# Reading a nanobody interface with a CoA-binding domain-containing protein

The starting design was a 113-residue nanobody (VHH) that sat against a patch of helices and loops on its target, a CoA-binding domain-containing protein. However plausible they look, all the structures and binding effects here were computed, never measured.

Target sequence: MERDSCTDDDIRKIYTLKNIAVVGMSKNPDKAAHYVPRYLIDNGFNVIPVNPTATEILGRKCYPTLLDVPDTVDIVDVFRPSDQVLQVIEESVKIKPKVIWLQEGIHNLEAEDVARKAGIPIVVFNRCMLAEHQRLF

Starting nanobody: EVQLVESGGGVVQPGGSLRLSCVASRITYRLYLMAWYRQTPGNQRDWLATIYKSGSTEYADSVKGRFTVSRDNAKNTVYLQMNSLRPEDTALYYCRDVLRDYWGQGTLVTVSS

A model of the two together, with the target as the first chain:
Amino acid sequence: MERDSCTDDDIRKIYTLKNIAVVGMSKNPDKAAHYVPRYLIDNGFNVIPVNPTATEILGRKCYPTLLDVPDTVDIVDVFRPSDQVLQVIEESVKIKPKVIWLQEGIHNLEAEDVARKAGIPIVVFNRCMLAEHQRLF
Amino acid sequence: EVQLVESGGGVVQPGGSLRLSCVASRITYRLYLMAWYRQTPGNQRDWLATIYKSGSTEYADSVKGRFTVSRDNAKNTVYLQMNSLRPEDTALYYCRDVLRDYWGQGTLVTVSS
């Protein structure tokens, strides 16, 4: 699976942003969709869970959709299967995040193109936010 | 390639305690996101506990209150303290580096009278 063309400096700049909406966040500690955002919380990021099947994750209010999130969102961090990414991107562009980050194993050329054409400055795909943070910091 | 080595398993009576250890084979390999699992014959490995670099921990409901995961960064070691052991805790116990998907060979715990 391909990776984006972001440099290490591009990735470091992303971690200066604090407000992360995690789409598909999980209550199951054995899943990446749980332990990755838990790591981000531990490292001082403001994690906002987004998952229609839960009302609270890790003591944080969980919103059914991105559009329900009242907070400013800098980064949309996506843990949805590649065939569901387009819908997430269409919601994401409405809230104008600085970054859309598709986690490891997630890549959708159509959706990524939609995000870039809508003016999203940075699109990251097939990378783990925990792994990249651990590697660079 | 890094190897994870579990130790501390053995035979113990119900109600007893054991402390398992997990170390990496290389001194420069840092243990960050680590987890403990156990496996009984014919079953998949069950997640038990996770310890984050920060020291934060999470536990499966089946072991919460009885097992404690901890780390000693100076010794590059992760521990699983197992108290109030029951016969159903009999299993092969594994540590895992979660991000790298590295597993140890396991250490056997038998809880039997």

Residues are numbered sequentially along each chain, not by an antibody scheme. The nanobody's Tyr37, Trp47 and Arg96 gathered around the target's Pro29–Asp30 loop. In CDR2, Tyr52 lay against the target's helical Tyr35, Arg38 and Tyr39, while Ser54, Ser56 and Glu58 hydrogen-bonded to target Asp42, Arg38 and His34, respectively. The binder's Leu33 and Val98 flanked target Tyr35, and its Tyr32 and Leu99 reached another helix, carrying Leu130, Ala131 and Gln134.

Each candidate was made from the current lead, initially this design, and compared with it.

## The CDR3 tip and the tyrosines of CDR1 and CDR2

The first candidate carried L99A/R100D, and predicted affinity decreased sharply. In CDR3, Leu99 had rested on the target's Leu130 and Ala131, while Arg100 had no persistent partner. The edits shortened a hydrophobic side chain and reversed a neighboring charge. No reliable pose emerged, and the two effects could not be separated.

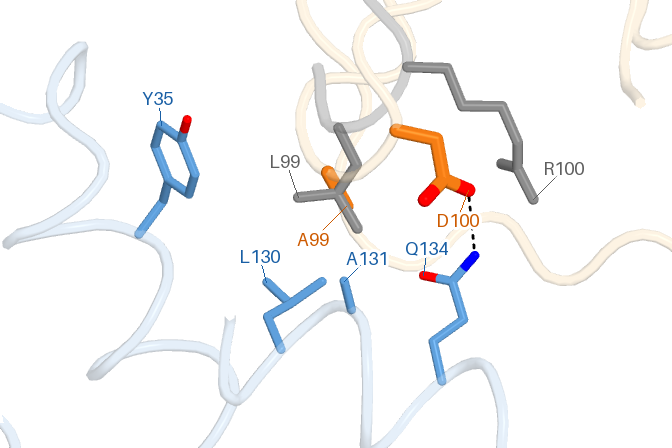
L99A/R100D near target Leu130, Ala131 and Gln134, with old side chains in gray, new ones in orange and target residues in blue. Each close-up shows one of several predicted models, with close polar atoms joined by dashes; the description keeps to bonds found in a majority of the models.

With Y32N/Y52K, computed binding fell steeply. The binder's Tyr32 had leaned on target Gln134, and its Tyr52 on Tyr35, Arg38 and Tyr39. Both rings were now gone, and the complex could not be modelled with confidence. A lysine close to the target's Arg38 may also have brought charge repulsion.

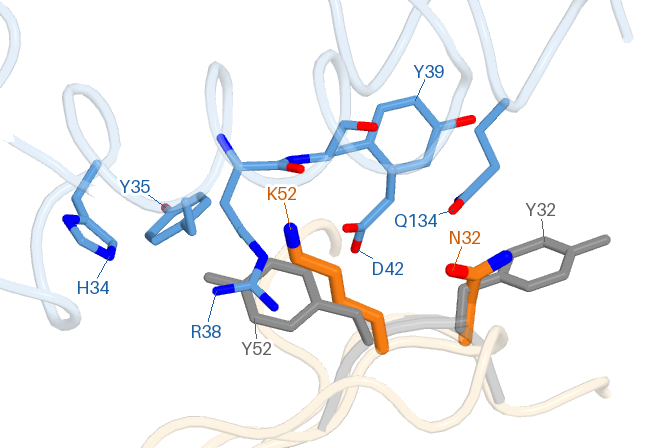
Y32N/Y52K laid onto the earlier pose, with target Tyr35, Arg38, Tyr39 and Gln134.

L99G left predicted affinity essentially unchanged, and the starting design stayed the lead. Glycine only grazed the target's Leu130, Ala131 and Gln134, and the binder's Tyr37 and Arg96 lost their hold on target Asp30. The contacts did not explain why this cost so little. Since the leucine could be spared here, suspicion for the first candidate shifted toward R100D, though that edit was never tried alone.

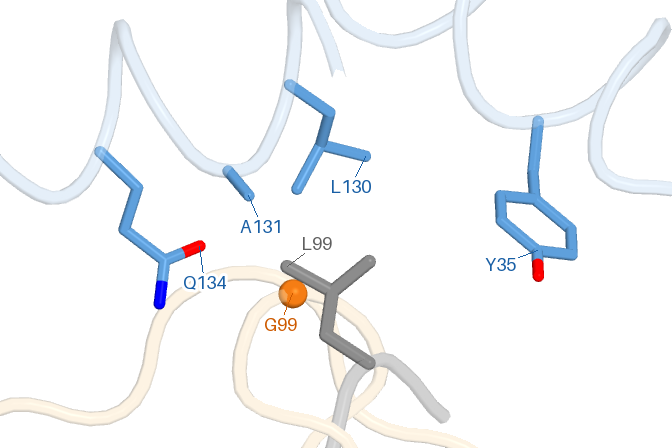
L99G beside target Leu130, Ala131 and Gln134.

## CDR1 and CDR3 between the target's helices

Computed binding went up with Y32W, which became the current lead. Tryptophan lay against the target's Gln134 as tyrosine had. Elsewhere, the binder's Leu33 gained contact with target Leu130, and its Lys53 with Gln134. The larger ring may have settled the neighboring loops more snugly against this helix.

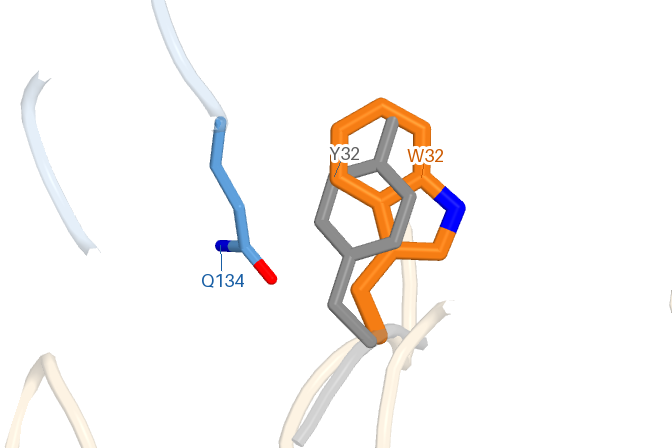
Y32W next to target Gln134.

Next came W32Y/V98P, which increased predicted affinity and was carried forward. The restored Tyr32 took up a new position, leaving target Gln134 to lie on Tyr39 and Leu130 and to hydrogen-bond with Asp42 and the Tyr39 backbone. Pro98 kept valine's contact with target Tyr35 and added a hydrogen bond to it through its own backbone. The binder's Arg30 and Ser56 gained hydrogen bonds, while its Tyr52 left target Tyr39 and the new contacts of Leu33 and Lys53 disappeared.

This candidate differed from the starting design only by V98P, so the gain over the start belonged to proline. Its ring restricts the backbone, and it plausibly held CDR3 in a shape that let Tyr32 settle between the helices.

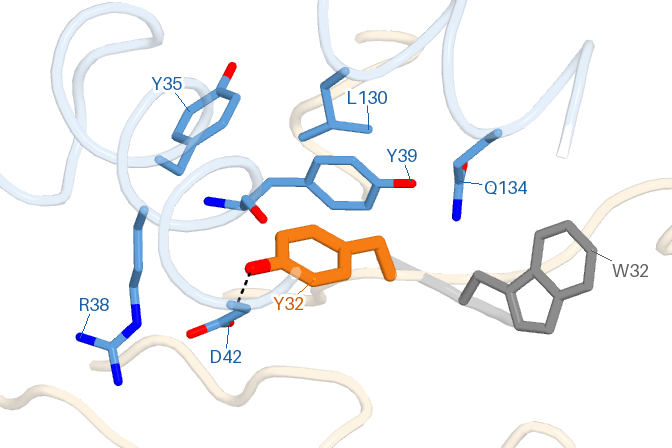
W32Y among target Tyr39, Asp42, Leu130 and Gln134.

L31I/L99S lowered computed binding. Position 31 in CDR1 had no lasting contact before or after, and Ser99 merely brushed the target's Leu130, where leucine had packed. The binder's Tyr32 lost both Leu130 and its bond to the Tyr39 backbone, and Arg30 lost its bond to the target's Gln134 backbone. Either edit could have unsettled CDR1, one from within and the other from next door.

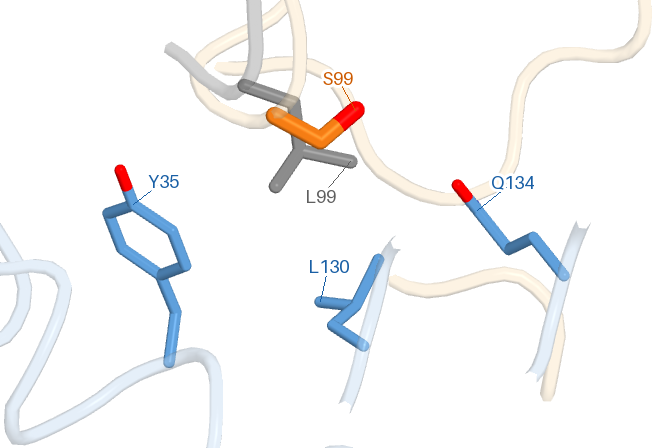
L99S near target Leu130 and Gln134.

Predicted affinity also decreased for Y32Q/L33I. Gln32 rested on the target's Gln134, giving up tyrosine's packing and hydrogen bonds around Tyr39 and Asp42. Ile33 kept target Tyr35 and added Leu130, while CDR2 traded some contacts for others. The lost tyrosine interactions were the likelier cause, although the isoleucine was not tested separately.

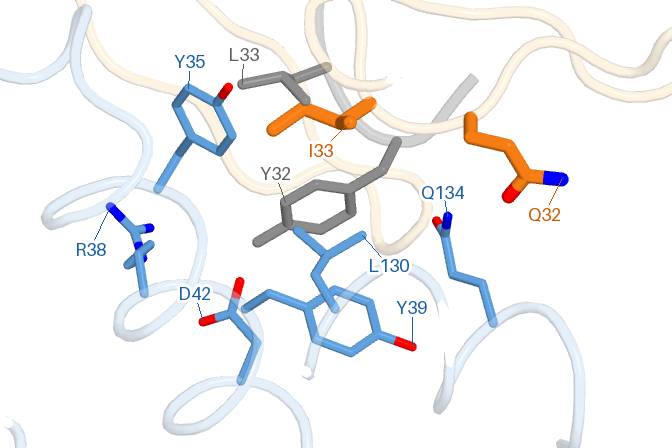
Y32Q/L33I with target Tyr35, Tyr39, Asp42, Leu130 and Gln134.

## CDR2 and CDR1 along the Arg38–Asp42 surface

The single edit Y52R brought a large decrease in predicted affinity. In the current lead, Tyr52 lay against the target's Arg38, and with arginine in its place no dependable pose was found. An aromatic ring offers an arginine a flat, neutral surface to rest on, which a flexible side chain of like charge probably could not replace.

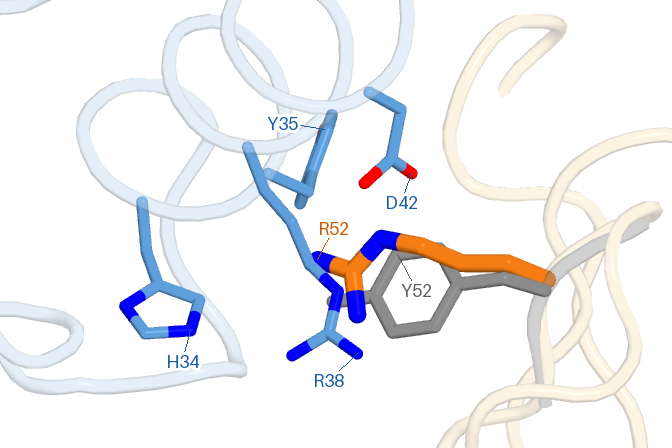
Y52R laid onto the earlier pose, near target Tyr35, Arg38 and Asp42.

For S54T/R100N, computed binding went up, and both edits passed into the current lead. Ser54 had by then no stable contact, and Thr54 only skimmed the target's Asp42. Arg100 had grazed target Gln134, whereas Asn100 made no regular contact. The hydrogen bonds from the binder's Arg30 and Ser56 were lost as well. These changes did not account for the gain, and neither edit could be credited alone.

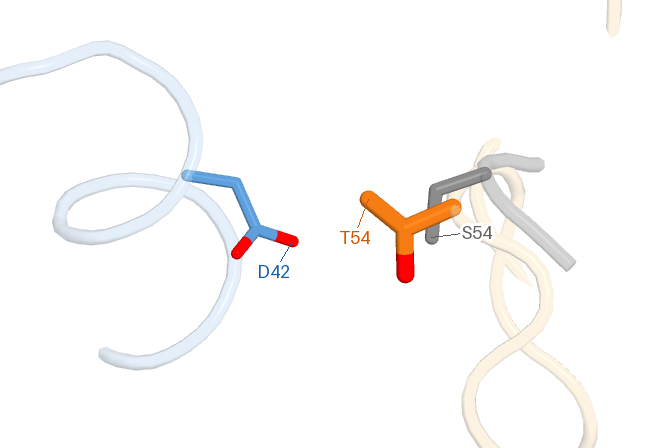
S54T beside target Asp42.

Y32D/T54N sent computed binding far down. The lead's Tyr32 packed against the target's Tyr39, Asp42 and Leu130, with hydrogen bonds to Asp42 and the backbone of Arg38 and Tyr39. Aspartate was presumably too short to span that site, and its charge was ill suited to Asp42. Asn54 replaced a threonine that had made only slight contact, and the candidate had no credible pose.

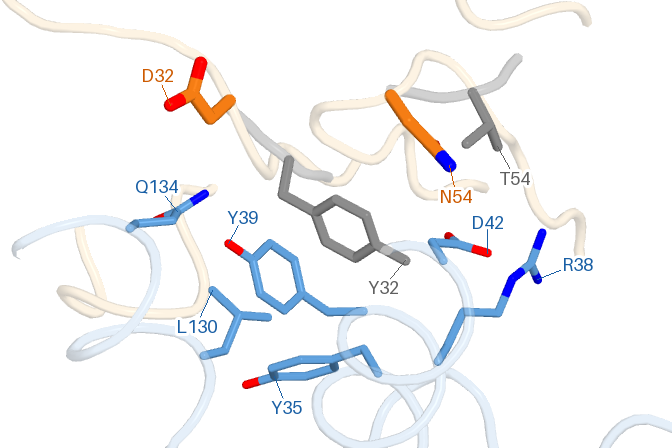
Y32D/T54N with target Arg38, Tyr39, Asp42 and Leu130.

Predicted affinity dropped heavily with T50F/Y52F. In CDR2, Thr50 had just reached the target's Pro29, whereas Phe50 lay on Tyr35. Phe52 kept target Arg38 and spread onto Tyr39 and Leu130. Meanwhile the binder's Tyr32 shifted to Gln134, losing its bonds with Tyr39 and Asp42, and Ser56 bonded to target Arg38 and Asp42. The phenylalanines seemed to have gained packing at the price of displacing Tyr32.

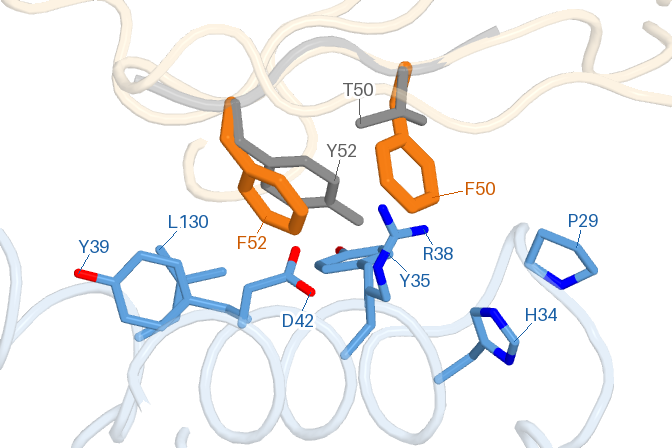
T50F/Y52F with the old binder laid onto the new pose, showing target Pro29, Tyr35, Arg38, Tyr39 and Leu130.

The candidate with Y32M/T54K showed a large fall in computed binding. Methionine is hydrophobic, but it lacks the ring and hydroxyl that tyrosine had used around the target's Tyr39 and Asp42. Lys54 might have been expected to pair with Asp42, yet no trustworthy pose supported that idea. Either edit could have contributed.

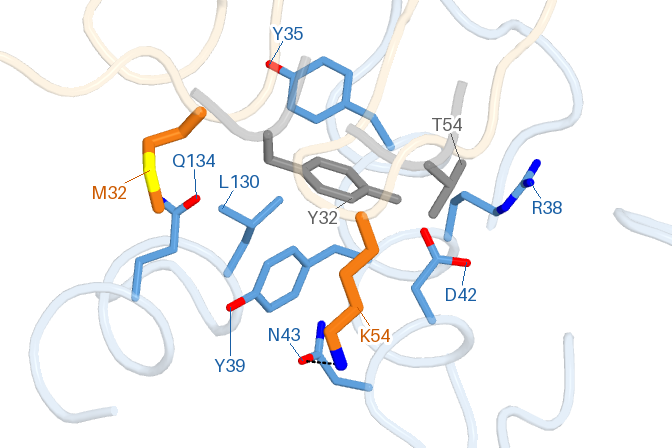
Y32M/T54K near target Tyr39, Asp42 and Leu130.

## The surface around Tyr39 and Leu130

Y32R by itself decreased predicted affinity greatly. Arginine can donate hydrogen bonds and could in principle have paired with the target's Asp42, but the binder's placement became uncertain. Tyrosine had also covered target Tyr39 and Leu130, so the site appeared to need a suitable shape as well as a donor.

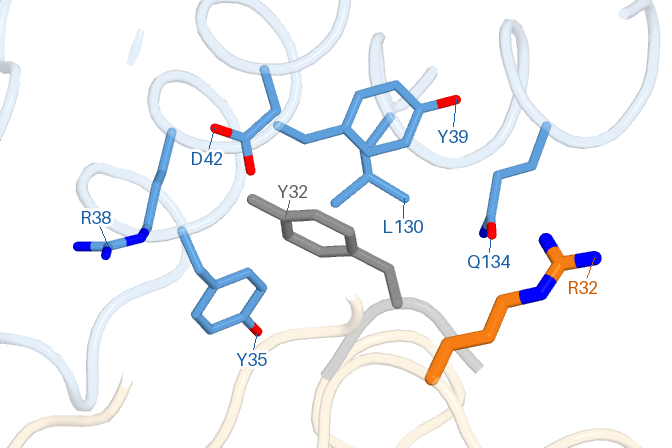
Y32R laid onto the earlier pose, among target Tyr39, Asp42 and Leu130.

Computed binding went down a long way with Y32L/L99K. Leu32 touched the target's Leu130 and Gln134 but made none of tyrosine's hydrogen bonds. Lys99 left Leu130 to form a salt bridge with target Glu104 and rest on Cys128. The binder's Thr54 and Ser56 gained hydrogen bonds, while its Trp47 and Glu58 loosened from the target's Pro29–Asp30 loop. The new polar contacts evidently did not repay what was lost.

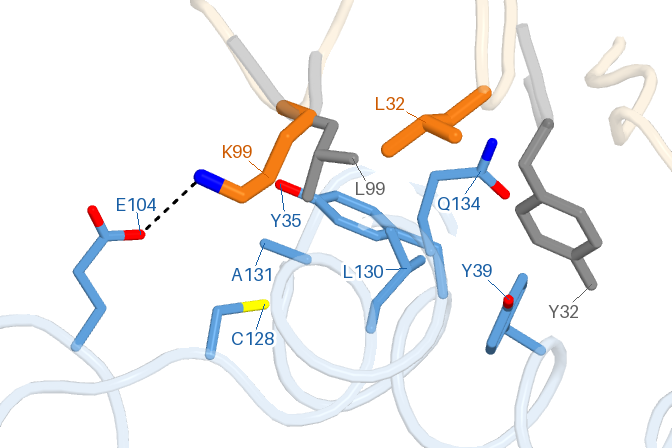
Y32L/L99K with target Tyr39, Glu104, Cys128, Leu130 and Gln134.

## The helix face from His34 to Asp42

L33Y/E58Y produced a steep decrease in predicted affinity. The binder's Leu33 had fitted against target Tyr35. Its Glu58 had touched Pro29, hydrogen-bonded to His34 and formed a salt bridge with Arg38. With tyrosine at both positions, no convincing pose remained. Crowding at 33 and loss of the negative charge at 58 were both reasonable explanations.

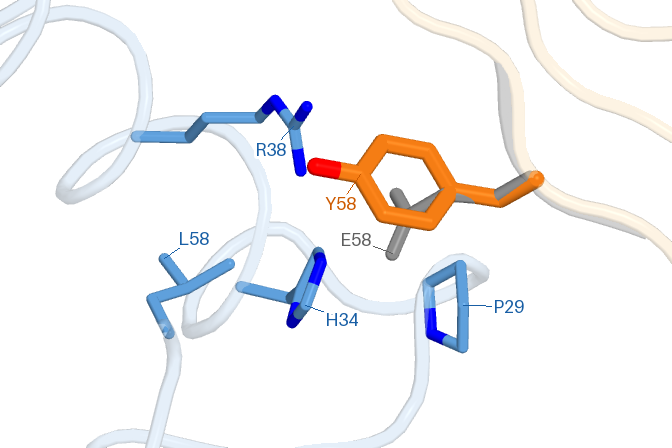
E58Y laid onto the earlier pose, beside target Pro29, His34 and Arg38.

With Y52E, computed binding fell sharply. Glutamate looked like a natural partner for the target's Arg38, on which Tyr52 had rested, but it yielded no well-defined complex. Since both positive and negative replacements had fared badly, the position more likely needed the ring's broad surface than a particular charge. The binder's Glu58 already supplied a counter-charge for Arg38.

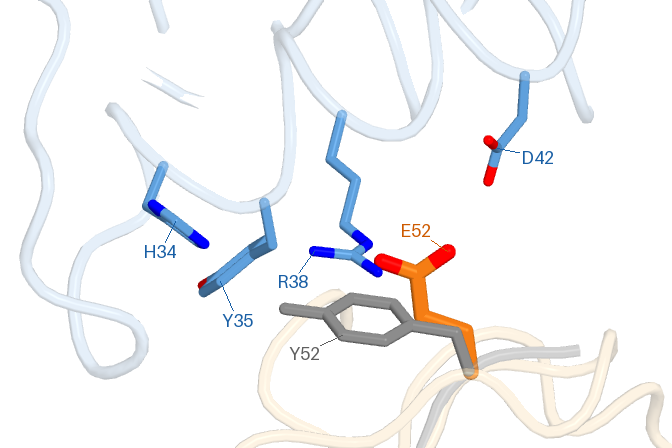
Y52E laid onto the earlier pose, near target His34, Tyr35 and Arg38.

Y32W, made this time on the lead containing Pro98, greatly decreased predicted affinity. Tryptophan still covered the target's Tyr39, Asp42 and Leu130, but tyrosine's hydrogen bonds were gone. The same edit had helped when position 32 merely leaned on Gln134. In this setting, the tyrosine hydroxyl apparently mattered more than extra aromatic area.

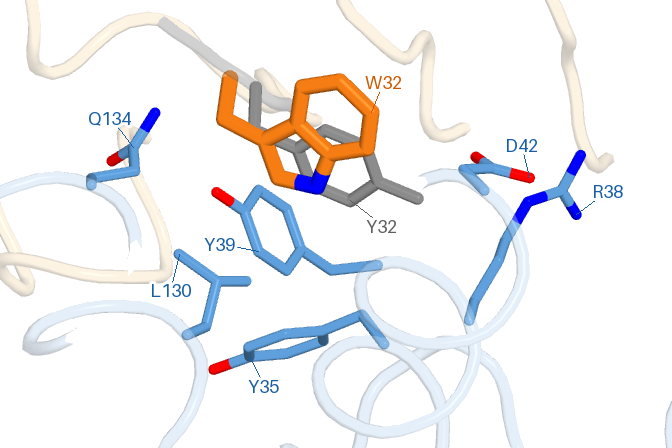
Y32W against target Tyr39, Asp42 and Leu130.

S56Y caused a large drop in computed binding. In CDR2, Ser56 had only lightly touched the target's Arg38, and with tyrosine there the complex could not be placed reliably. The ring may have crowded an arginine already engaged by the binder's Tyr52 and Glu58.

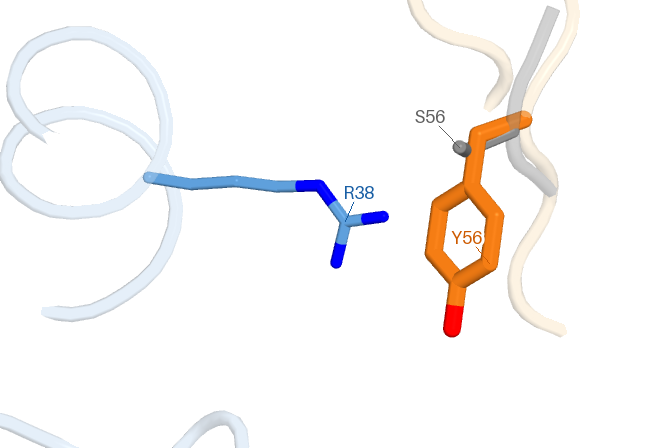
S56Y laid onto the earlier pose, beside target Arg38.

## What the target asks of a binder

The best design overall carried S54T/V98P/R100N. Its predicted affinity was far above that of the start, and its interface was modelled with confidence.

Final nanobody: EVQLVESGGGVVQPGGSLRLSCVASRITYRLYLMAWYRQTPGNQRDWLATIYKTGSTEYADSVKGRFTVSRDNAKNTVYLQMNSLRPEDTALYYCRDPLNDYWGQGTLVTVSS

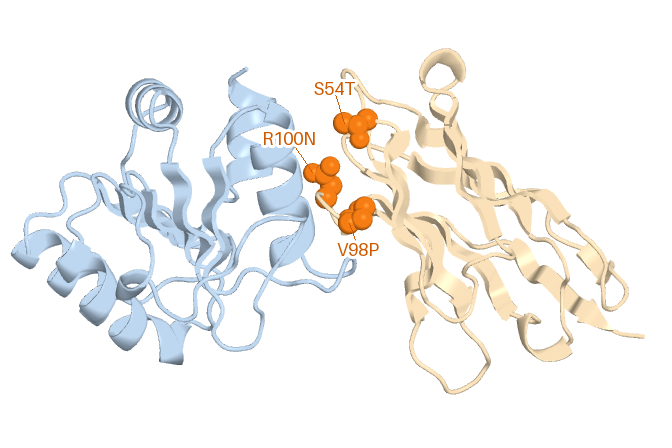
The whole final complex, with the target pale blue, the binder pale orange and side chains that differ from the start as orange spheres.

The predictions favored tyrosine at binder position 32, packed against target Tyr39 and Leu130 and hydrogen-bonded to Asp42 and the helix backbone. They favored proline at 98, which engaged target Tyr35 and probably helped to seat that tyrosine. Target Arg38 was best served by the ring of Tyr52 and the charge of Glu58, with a small residue at 56.

The binder's Leu33 and Leu99 supplied hydrophobic contacts with target Tyr35 and Leu130, although Leu99 was dispensable in the starting design. Its Tyr37, Trp47 and Arg96 held the target's Pro29–Asp30 loop and were never edited. Thr54 and Asn100 were favored as a pair, for reasons the contacts left open.

The predictions argued against replacing Tyr32 once it was seated, putting either charge at 52, or adding a bulky ring at 56. Added rings at 33, 50 and 58 were also disfavored, though only in paired edits. Extra packing or a new salt bridge did not raise computed binding when it came at the expense of the hydrogen bonds made by Tyr32.